The binder, an antibody Fv, covered a largely acidic surface of the CB076 protein from Clupeocephala, made up of helical segments, a short stretch of strand and an adjoining loop.

Target sequence: MCDQAVLTVRLVRSFEHRNFKPVVYKDVNLDQTVDEFITFVKRDVSTRAGLPPPFKKYEYDTMKIIHQAHGAKTNELVMSLEDDEKLILRDDCRLTACGVANETELAFFKMADYEKFKANPQTEWW

Starting design: VH: QVQLKESGPGLVAPSQSLSITCTVSGFSLTKYNIHWVRQPPGKGLEWLGVIYLGDRKRYNSALMSRLSINRDNSKSQVFLKLNSLQTDDTAIYYCARSNGREGSGIAYWGQGTLVTVSA VL: DIQMTQSPASLSASVGETVTITCRASENIKKYLAWYQHKQGKSPQLLVYNANKLAEGVPSRFSGSGSGTQFSLKINSLQPEDFGSYYCQHHTFYLRTFGGGTKLEIK

Predicted complex (target, then binder):
Amino acid sequence: MCDQAVLTVRLVRSFEHRNFKPVVYKDVNLDQTVDEFITFVKRDVSTRAGLPPPFKKYEYDTMKIIHQAHGAKTNELVMSLEDDEKLILRDDCRLTACGVANETELAFFKMADYEKFKANPQTEWW
Amino acid sequence: QVQLKESGPGLVAPSQSLSITCTVSGFSLTKYNIHWVRQPPGKGLEWLGVIYLGDRKRYNSALMSRLSINRDNSKSQVFLKLNSLQTDDTAIYYCARSNGREGSGIAYWGQGTLVTVSA
Amino acid sequence: DIQMTQSPASLSASVGETVTITCRASENIKKYLAWYQHKQGKSPQLLVYNANKLAEGVPSRFSGSGSGTQFSLKINSLQPEDFGSYYCQHHTFYLRTFGGGTKLEIK
Repeated sequence: MCDQAVLTVRLVRSFEHRNFKPVVYKDVNLDQTVDEFITFVKRDVSTRAGLPPPFKKYEYDTMKIIHQAHGAKTNELVMSLEDDEKLILRDDCRLTACGVANETELAFFKMADYEKFKANPQTEWW
Repeated sequence: QVQLKESGPGLVAPSQSLSITCTVSGFSLTKYNIHWVRQPPGKGLEWLGVIYLGDRKRYNSALMSRLSINRDNSKSQVFLKLNSLQTDDTAIYYCARSNGREGSGIAYWGQGTLVTVSA
Repeated sequence: DIQMTQSPASLSASVGETVTITCRASENIKKYLAWYQHKQGKSPQLLVYNANKLAEGVPSRFSGSGSGTQFSLKINSLQPEDFGSYYCQHHTFYLRTFGGGTKLEIK
């Protein structure tokens, strides 16, 4: 059933400096709402041993499915700045309705920081 | 059984702060989202913000520097605070409940409370 | 931000007529649109959610349609109690914005 999913949540403190830490959650109920899951993750992160204090206090508010480029480096996921309407989780929808499935990886960030980064993205080499 | 009731100050001076209390009954704040909506005289509805069952908040971007929403689950109350009042903050203020699943809309509304911002 | 253009701004109609109010979103909002009725001196009332689902207790003469960027509220056989203002509201991933409203007046 949906309550046996494994999700990876990438806590993002900075898009510019790629300052993030992954946390893995097992036995996640995918029938819960996005808000319920965000609440759970924030509560867990605030007391999680092994996380540096700056990651525990950051005011994450938004999750986005990390777009995985097929054929990319082994196990590396690339977060796209595109498709927000598809990939950003809607606050009051079920995880499954937002496209979250077993083994989905989610970025968890502050929306204000994401909007700032999108307005002035760094350019990669071609 | 589901009821929401707003209690506000009625008249407030400019530059001061507005505080409105929404008292709910017939449901638990830990299971449902509470929205705030206002309607200025002669104008349309304006969504102000929402507090989710996990205490996470979203605000109207035009007002977010002045607006806060908080709650006390044990008292079945949600609070709206709006700072630095101007006369165009005069409106009927509503609190309302949505089901937090599947985009179900805002189905339960309080009766509203008129707040007038005037010198 | 997603902008909602609601039309017409005002509409006059007689009891028994059928009217249609439209709402257009500046971006694709899929089915995530609701319709509300707001009468003078009363609280807003949810009519339709998820574009076409009728809310509890709402008469079947109301119906919603559309998806993506174009949405309509249809009121068949207007009754005296249907006059008032109507608002659409979109729900993006974290924001909710009302349309400008349509005032439905008798005659």

All structures and effects on binding came from computational prediction, not from laboratory tests. Binder residues carry H: (heavy chain) or L: (light chain) and are numbered sequentially along each chain; target residues have no prefix. Each variant was built on, and compared with, the best design so far, called the baseline.

Predicted affinity after H:p.Glu102Thr and L:p.Thr92Arg was greatly reduced. In the starting design, H:Glu102 in CDR-H3 formed a salt bridge with Arg94, while L:Thr92 in CDR-L3 only grazed Arg90. The variant could not be placed reliably on the target. Removing an acid and adding a base near these arginines may have been unfavorable, but the effects could not be separated.

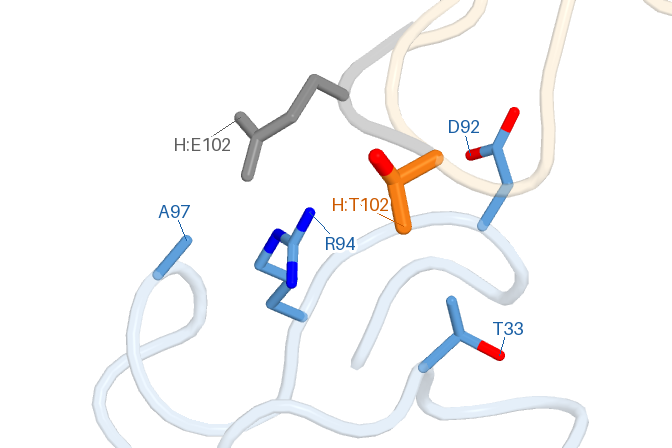
H:p.Glu102Thr near Asp92 and Arg94, with the old side chain in gray, the new one in orange and target residues in blue. Dashes in these pictures mark polar contacts in a single prediction; only those that persist from model to model count as bonds in the text.

After H:p.Gly54Ser and H:p.Ala107Asp, the binder was predicted to hold the target more tightly. In CDR-H2, H:Gly54 had scarcely reached Thr39, whereas serine packed against it and hydrogen-bonded to both Thr39 and Asp35. H:107 made no steady contact in either form, though H:Arg101 gained a salt bridge with Asp31. A small hydroxyl plausibly suited this polar helix, but neither change was tested alone. Both entered the baseline.

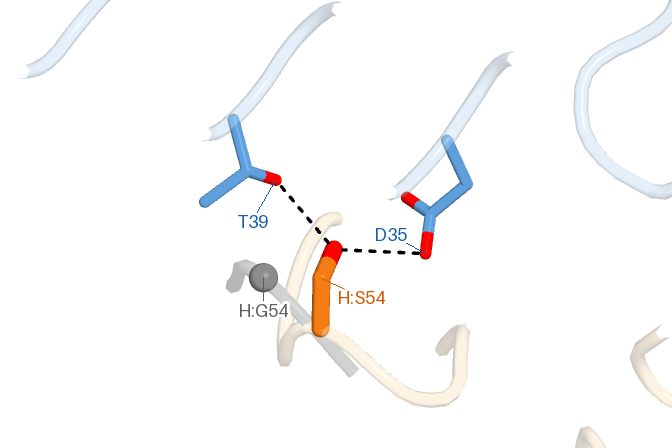
H:p.Gly54Ser beside Asp35 and Thr39.

With H:p.Lys31Glu and L:p.Lys30Leu, modelled binding would probably improve. H:31 in CDR-H1 had no lasting contact before or after. In CDR-L1, L:Lys30 had rested on Glu85, and leucine lay against both Glu85 and Lys86, perhaps benefiting from the removal of a positive charge near that lysine. Elsewhere, H:Tyr52 and H:Arg58 gained packing on Asp92 and Asp91, respectively, while H:Arg101 lost Asp31. Both changes were carried forward.

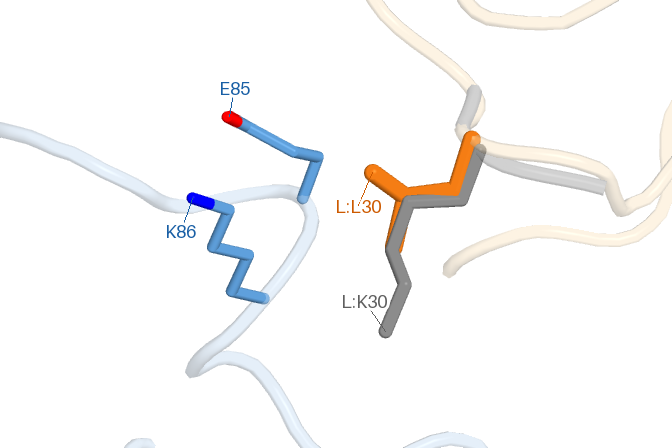
L:p.Lys30Leu beside Glu85 and Lys86.

The predicted interface with H:p.Arg56Trp and H:p.Gly103Asn was far worse than the baseline's. H:Arg56 in CDR-H2 had formed salt bridges with Asp35 and Asp91, packed on Ile38 and Thr39, and hydrogen-bonded to the Asp61 backbone. H:Gly103 had shared a backbone hydrogen bond with Asp92. No dependable binding arrangement emerged for the variant. A bulky, neutral tryptophan cannot replace those salt bridges, which made it the likelier cause.

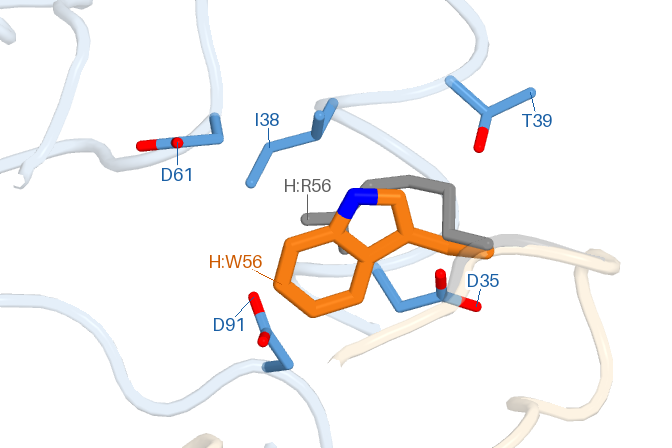
H:p.Arg56Trp among Asp35, Ile38, Asp61 and Asp91, with the variant laid onto the earlier design's pose.

Given H:p.Arg58Lys and H:p.Glu102Tyr, the model expected sharply diminished binding. Lysine kept the CDR-H2 salt bridge with Asp91 but lost arginine's packing there and its hydrogen bond to the Asp61 backbone. H:Glu102, which in this baseline bonded backbone to backbone with Asp92, gave way to a tyrosine that hydrogen-bonded to Arg94. Arginine's branched tip can engage several partners at once, so charge alone may not have sufficed at H:58, although the tyrosine could also have contributed.

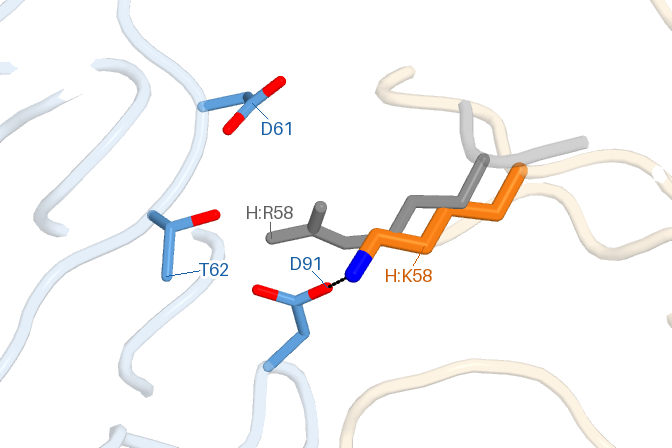
H:p.Arg58Lys near Asp61, Thr62 and Asp91.

Computed affinity fell after H:p.Asn99Gln and H:p.Arg101His, both in CDR-H3. H:99 only brushed Asp92 with either side chain. H:Arg101 had packed on Thr33 and Arg94 and formed a salt bridge with Glu36. The shorter, mostly neutral histidine hydrogen-bonded to and packed on Arg94 but lost the other two partners. Reaching Glu36 seemed to be worth arginine's proximity to the like charge of Arg94.

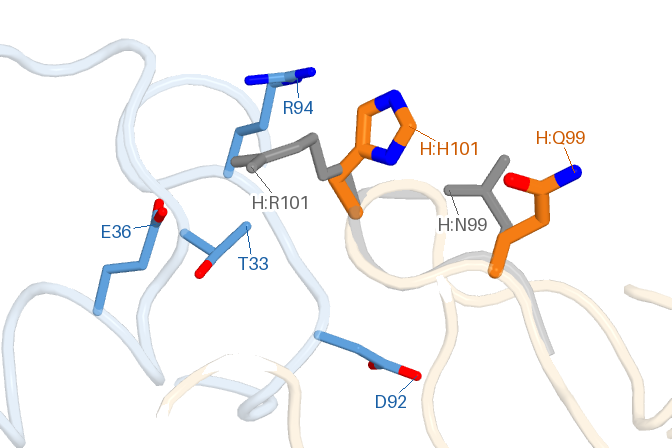
H:p.Arg101His and H:p.Asn99Gln near Thr33, Glu36, Asp92 and Arg94.

After H:p.Gly100Lys and L:p.Phe93Val, the modelled binder held the target more loosely. H:Lys100 formed a salt bridge with Glu36, where glycine had only skimmed Thr33 and Asp92. In CDR-L3, L:Phe93 had covered Asp84, Glu85 and Ile88, but valine reached only Glu85. CDR-H2 also lost some packing. The reduced coverage may have outweighed the new salt bridge, or lysine may itself have fitted poorly.

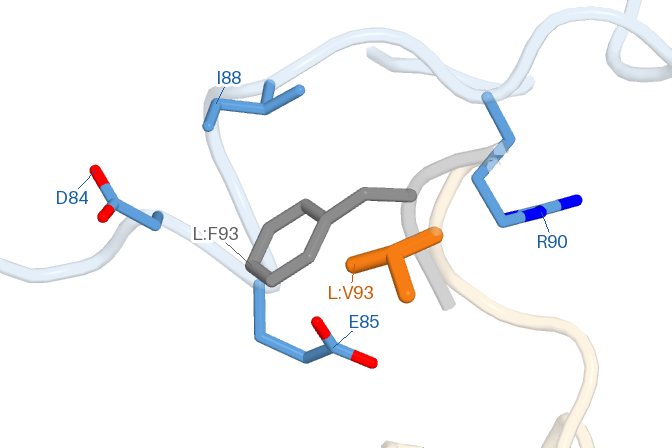
L:p.Phe93Val near Asp84, Glu85 and Ile88.

L:p.Asn28Gly and L:p.Tyr94Asn were predicted to improve binding. Glycine gave up most of L:Asn28's packing on Glu85. In CDR-L3, L:Tyr94 had leaned on Met111, whereas asparagine packed on Asp91 and hydrogen-bonded to the backbones of Leu89 and Asp91. L:His91 also gained a hydrogen bond to Arg90 as L:Tyr32 lost one. A compact amide suits exposed loop backbone and offered the more evident explanation, though it was not tested alone. Both changes joined the baseline.

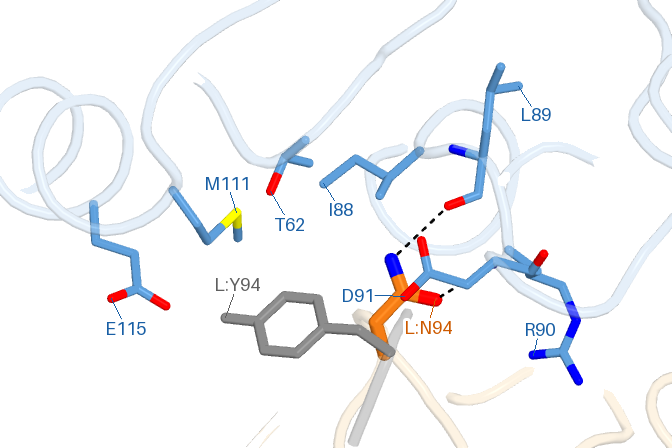
L:p.Tyr94Asn near Leu89, Asp91 and Met111.

The computed interface with H:p.Ser54Leu and L:p.Tyr32Phe was about equal to the baseline's. Leucine exchanged serine's hydrogen bonds for packing on Glu36 and Thr39, and phenylalanine lay against Arg90 as tyrosine had. L:His91 lost a hydrogen bond to Arg90, and L:Arg96 lost its salt bridge with Asp92. Extra packing may have compensated, but the variant was not adopted.

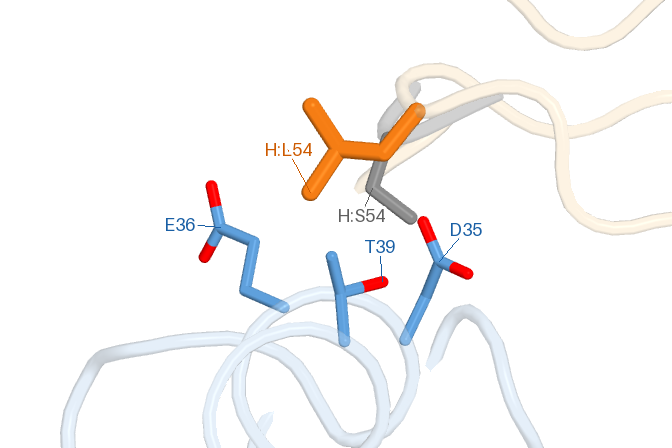
H:p.Ser54Leu beside Asp35, Glu36 and Thr39.

Given H:p.Arg56Lys and H:p.Gly100Arg, expected binding was greatly diminished. H:Lys56 retained the salt bridges with Asp35 and Asp91 but lost the hydrogen bond to the Asp61 backbone. H:Arg100 made no more contact than glycine, and H:Glu102 lost its backbone bond with Asp92. Both a poorer anchor at H:56 and a disturbed CDR-H3 were plausible causes.

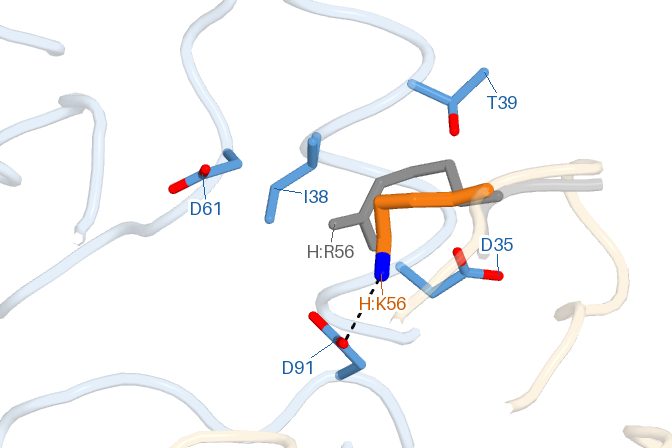
H:p.Arg56Lys among Asp35, Ile38, Asp61 and Asp91.

Predicted affinity after H:p.Gly103Tyr and L:p.Tyr32Phe was essentially unchanged. H:Gly103 had lightly touched Arg90, Asp92 and Cys93; tyrosine packed on Asp92 and bonded to it through the backbone. L:Phe32 again stayed on Arg90, while L:His91 lost a hydrogen bond to that residue. H:103 apparently had room for a large side chain, and the hydroxyl at L:32 seemed dispensable. The baseline stood.

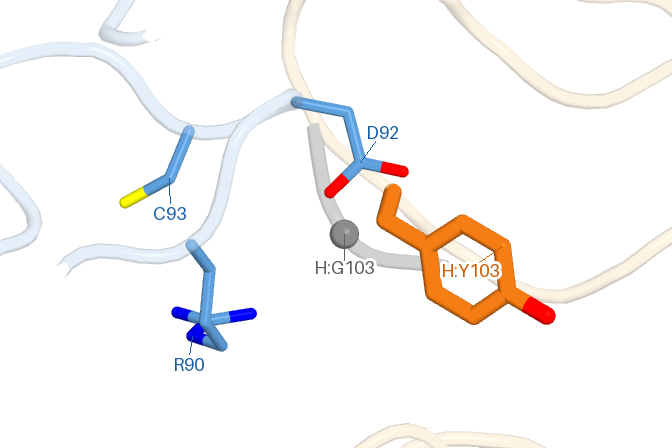
H:p.Gly103Tyr near Arg90, Asp92 and Cys93.

After H:p.Arg58Gln and H:p.Arg101Asp, the binder was expected to hold the target far more loosely. The model found no convincing placement for it. The changes removed the charges that had paired with Asp91 and Glu36 and introduced an acid near Glu36. Poorer charge complementarity was a likely reason, though each position's share was unknown.

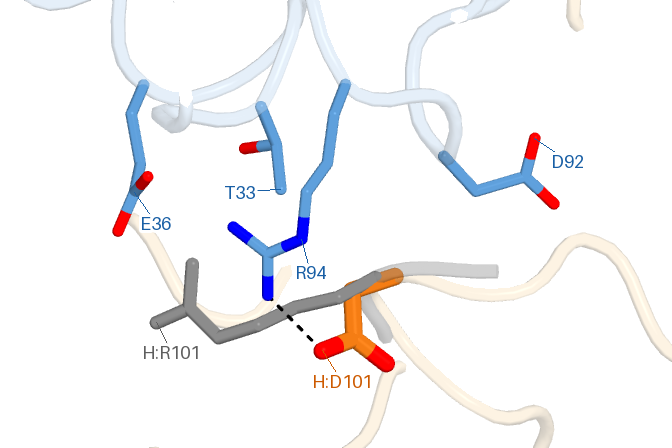
H:p.Arg101Asp near Thr33, Glu36, Asp92 and Arg94.

With H:p.Ser54Lys and H:p.Glu102Asn, modelled binding would probably remain much the same. Like leucine, H:Lys54 packed on Glu36 and Thr39 in place of serine's hydrogen bonds, and it formed no salt bridge. H:Asn102 preserved the backbone bond with Asp92, suggesting that this baseline did not need a negative charge there. Neither change was kept.

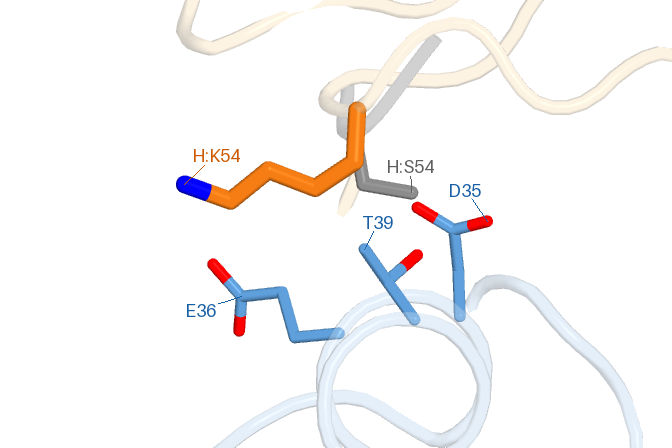
H:p.Ser54Lys beside Asp35, Glu36 and Thr39.

The interface predicted for L:p.Thr92His and L:p.Phe93Lys roughly matched the baseline's. L:92 remained peripheral. L:Lys93 kept phenylalanine's packing on Asp84 and Met111 and lost Glu85 and Ile88. It gained salt bridges with Asp84 and Glu115, but sat near the like charge of Lys118. Unlike valine, lysine may have been long enough to recover through charge pairing what it lost in packing. The baseline was retained.

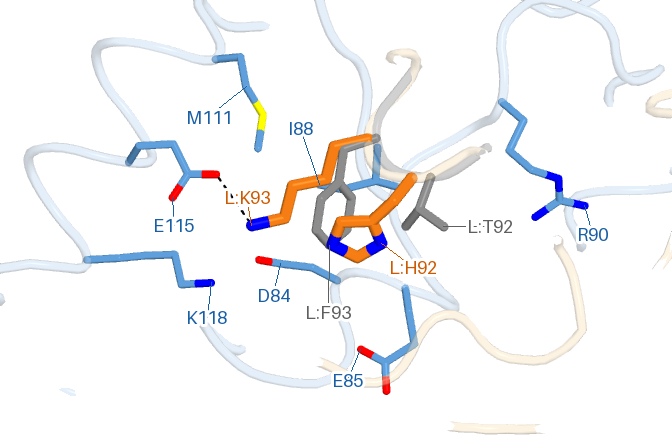
L:p.Phe93Lys and L:p.Thr92His near Asp84, Glu85, Ile88, Met111, Glu115 and Lys118.

Given H:p.Glu102Asp and L:p.Gly28Pro, the model expected essentially unaltered binding. Aspartate maintained the backbone bond with Asp92, which requires no long side chain. Proline packed on Glu85, which glycine had hardly reached, without evident benefit. The changes were not carried forward.

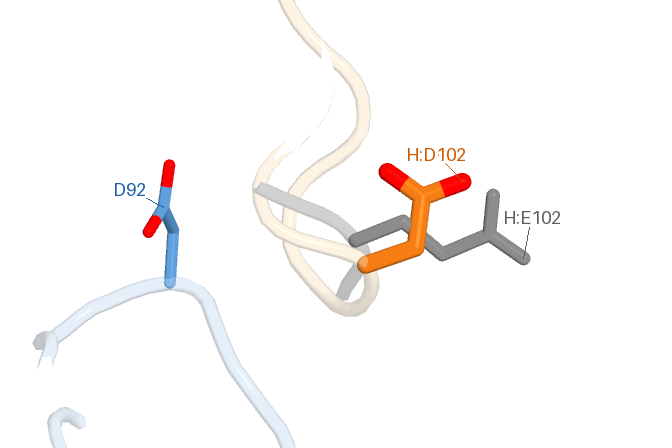
H:p.Glu102Asp beside Asp92.

Computed affinity after H:p.Arg56Lys and L:p.Tyr32His was reduced. Lysine again missed the Asp61 backbone, and here it lost the Asp35 salt bridge while keeping the one with Asp91. L:His32 packed on Arg90 and added a hydrogen bond to it, as L:His91 lost one. A second decline with H:Lys56, alongside a different change, strengthened the inference that this site favored arginine.

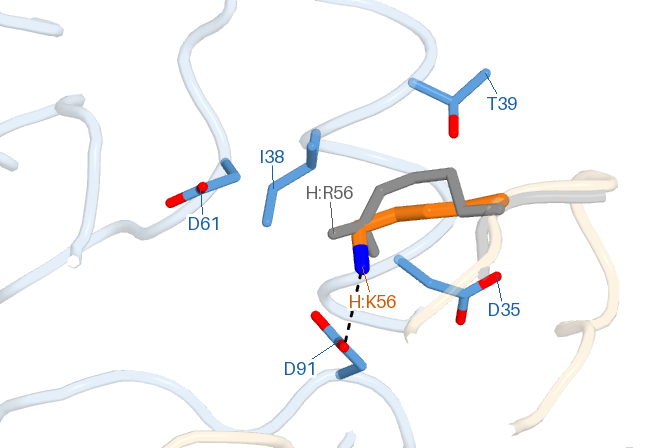
H:p.Arg56Lys near Asp35, Ile38, Asp61 and Asp91.

The best design overall combined H:p.Lys31Glu, H:p.Gly54Ser, H:p.Ala107Asp, L:p.Asn28Gly, L:p.Lys30Leu and L:p.Tyr94Asn. It had a confidently modelled interface and far better predicted binding than the starting design.

Final design: VH: QVQLKESGPGLVAPSQSLSITCTVSGFSLTEYNIHWVRQPPGKGLEWLGVIYLSDRKRYNSALMSRLSINRDNSKSQVFLKLNSLQTDDTAIYYCARSNGREGSGIDYWGQGTLVTVSA VL: DIQMTQSPASLSASVGETVTITCRASEGILKYLAWYQHKQGKSPQLLVYNANKLAEGVPSRFSGSGSGTQFSLKINSLQPEDFGSYYCQHHTFNLRTFGGGTKLEIK

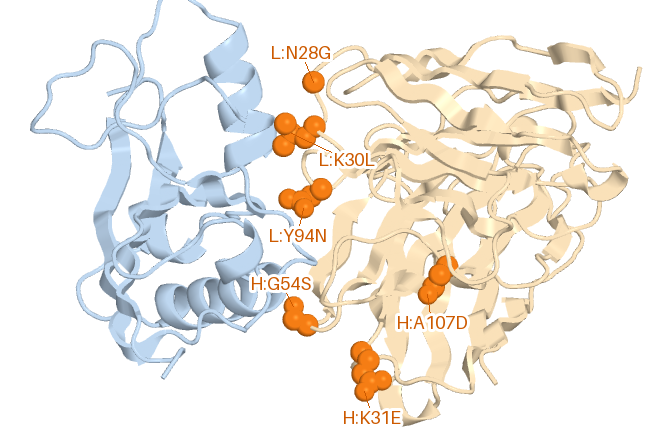
The final complex, with the target in pale blue, the binder in pale orange and side chains that differ from the start as orange spheres.

Although every change was tested as part of a pair, the predictions consistently favored arginines at H:56 and H:58, engaging Asp35, Asp91 and the Asp61 backbone, and at H:101, reaching Glu36. Around this core, the best model had H:Tyr52 on Asp35, Asp91 and Asp92, L:His91 on Arg90 and L:Arg96 on Asp92. The predictions also favored a small amide at L:94 for the loop backbone, leucine at L:30 against Glu85 and Lys86, tyrosine or phenylalanine at L:32, and a large or long side chain at L:93. H:54 accepted serine, leucine or lysine, and H:102 accepted glutamate, aspartate or asparagine.

The predictions argued against replacing any of the three heavy-chain arginines, even with lysine at H:56 or H:58. Valine at L:93, long basic side chains at H:100, and threonine or tyrosine at H:102 also appeared only in variants predicted to bind less well. Acidic as the surface was, the model appeared to reward well-placed arginines rather than extra positive charge in general.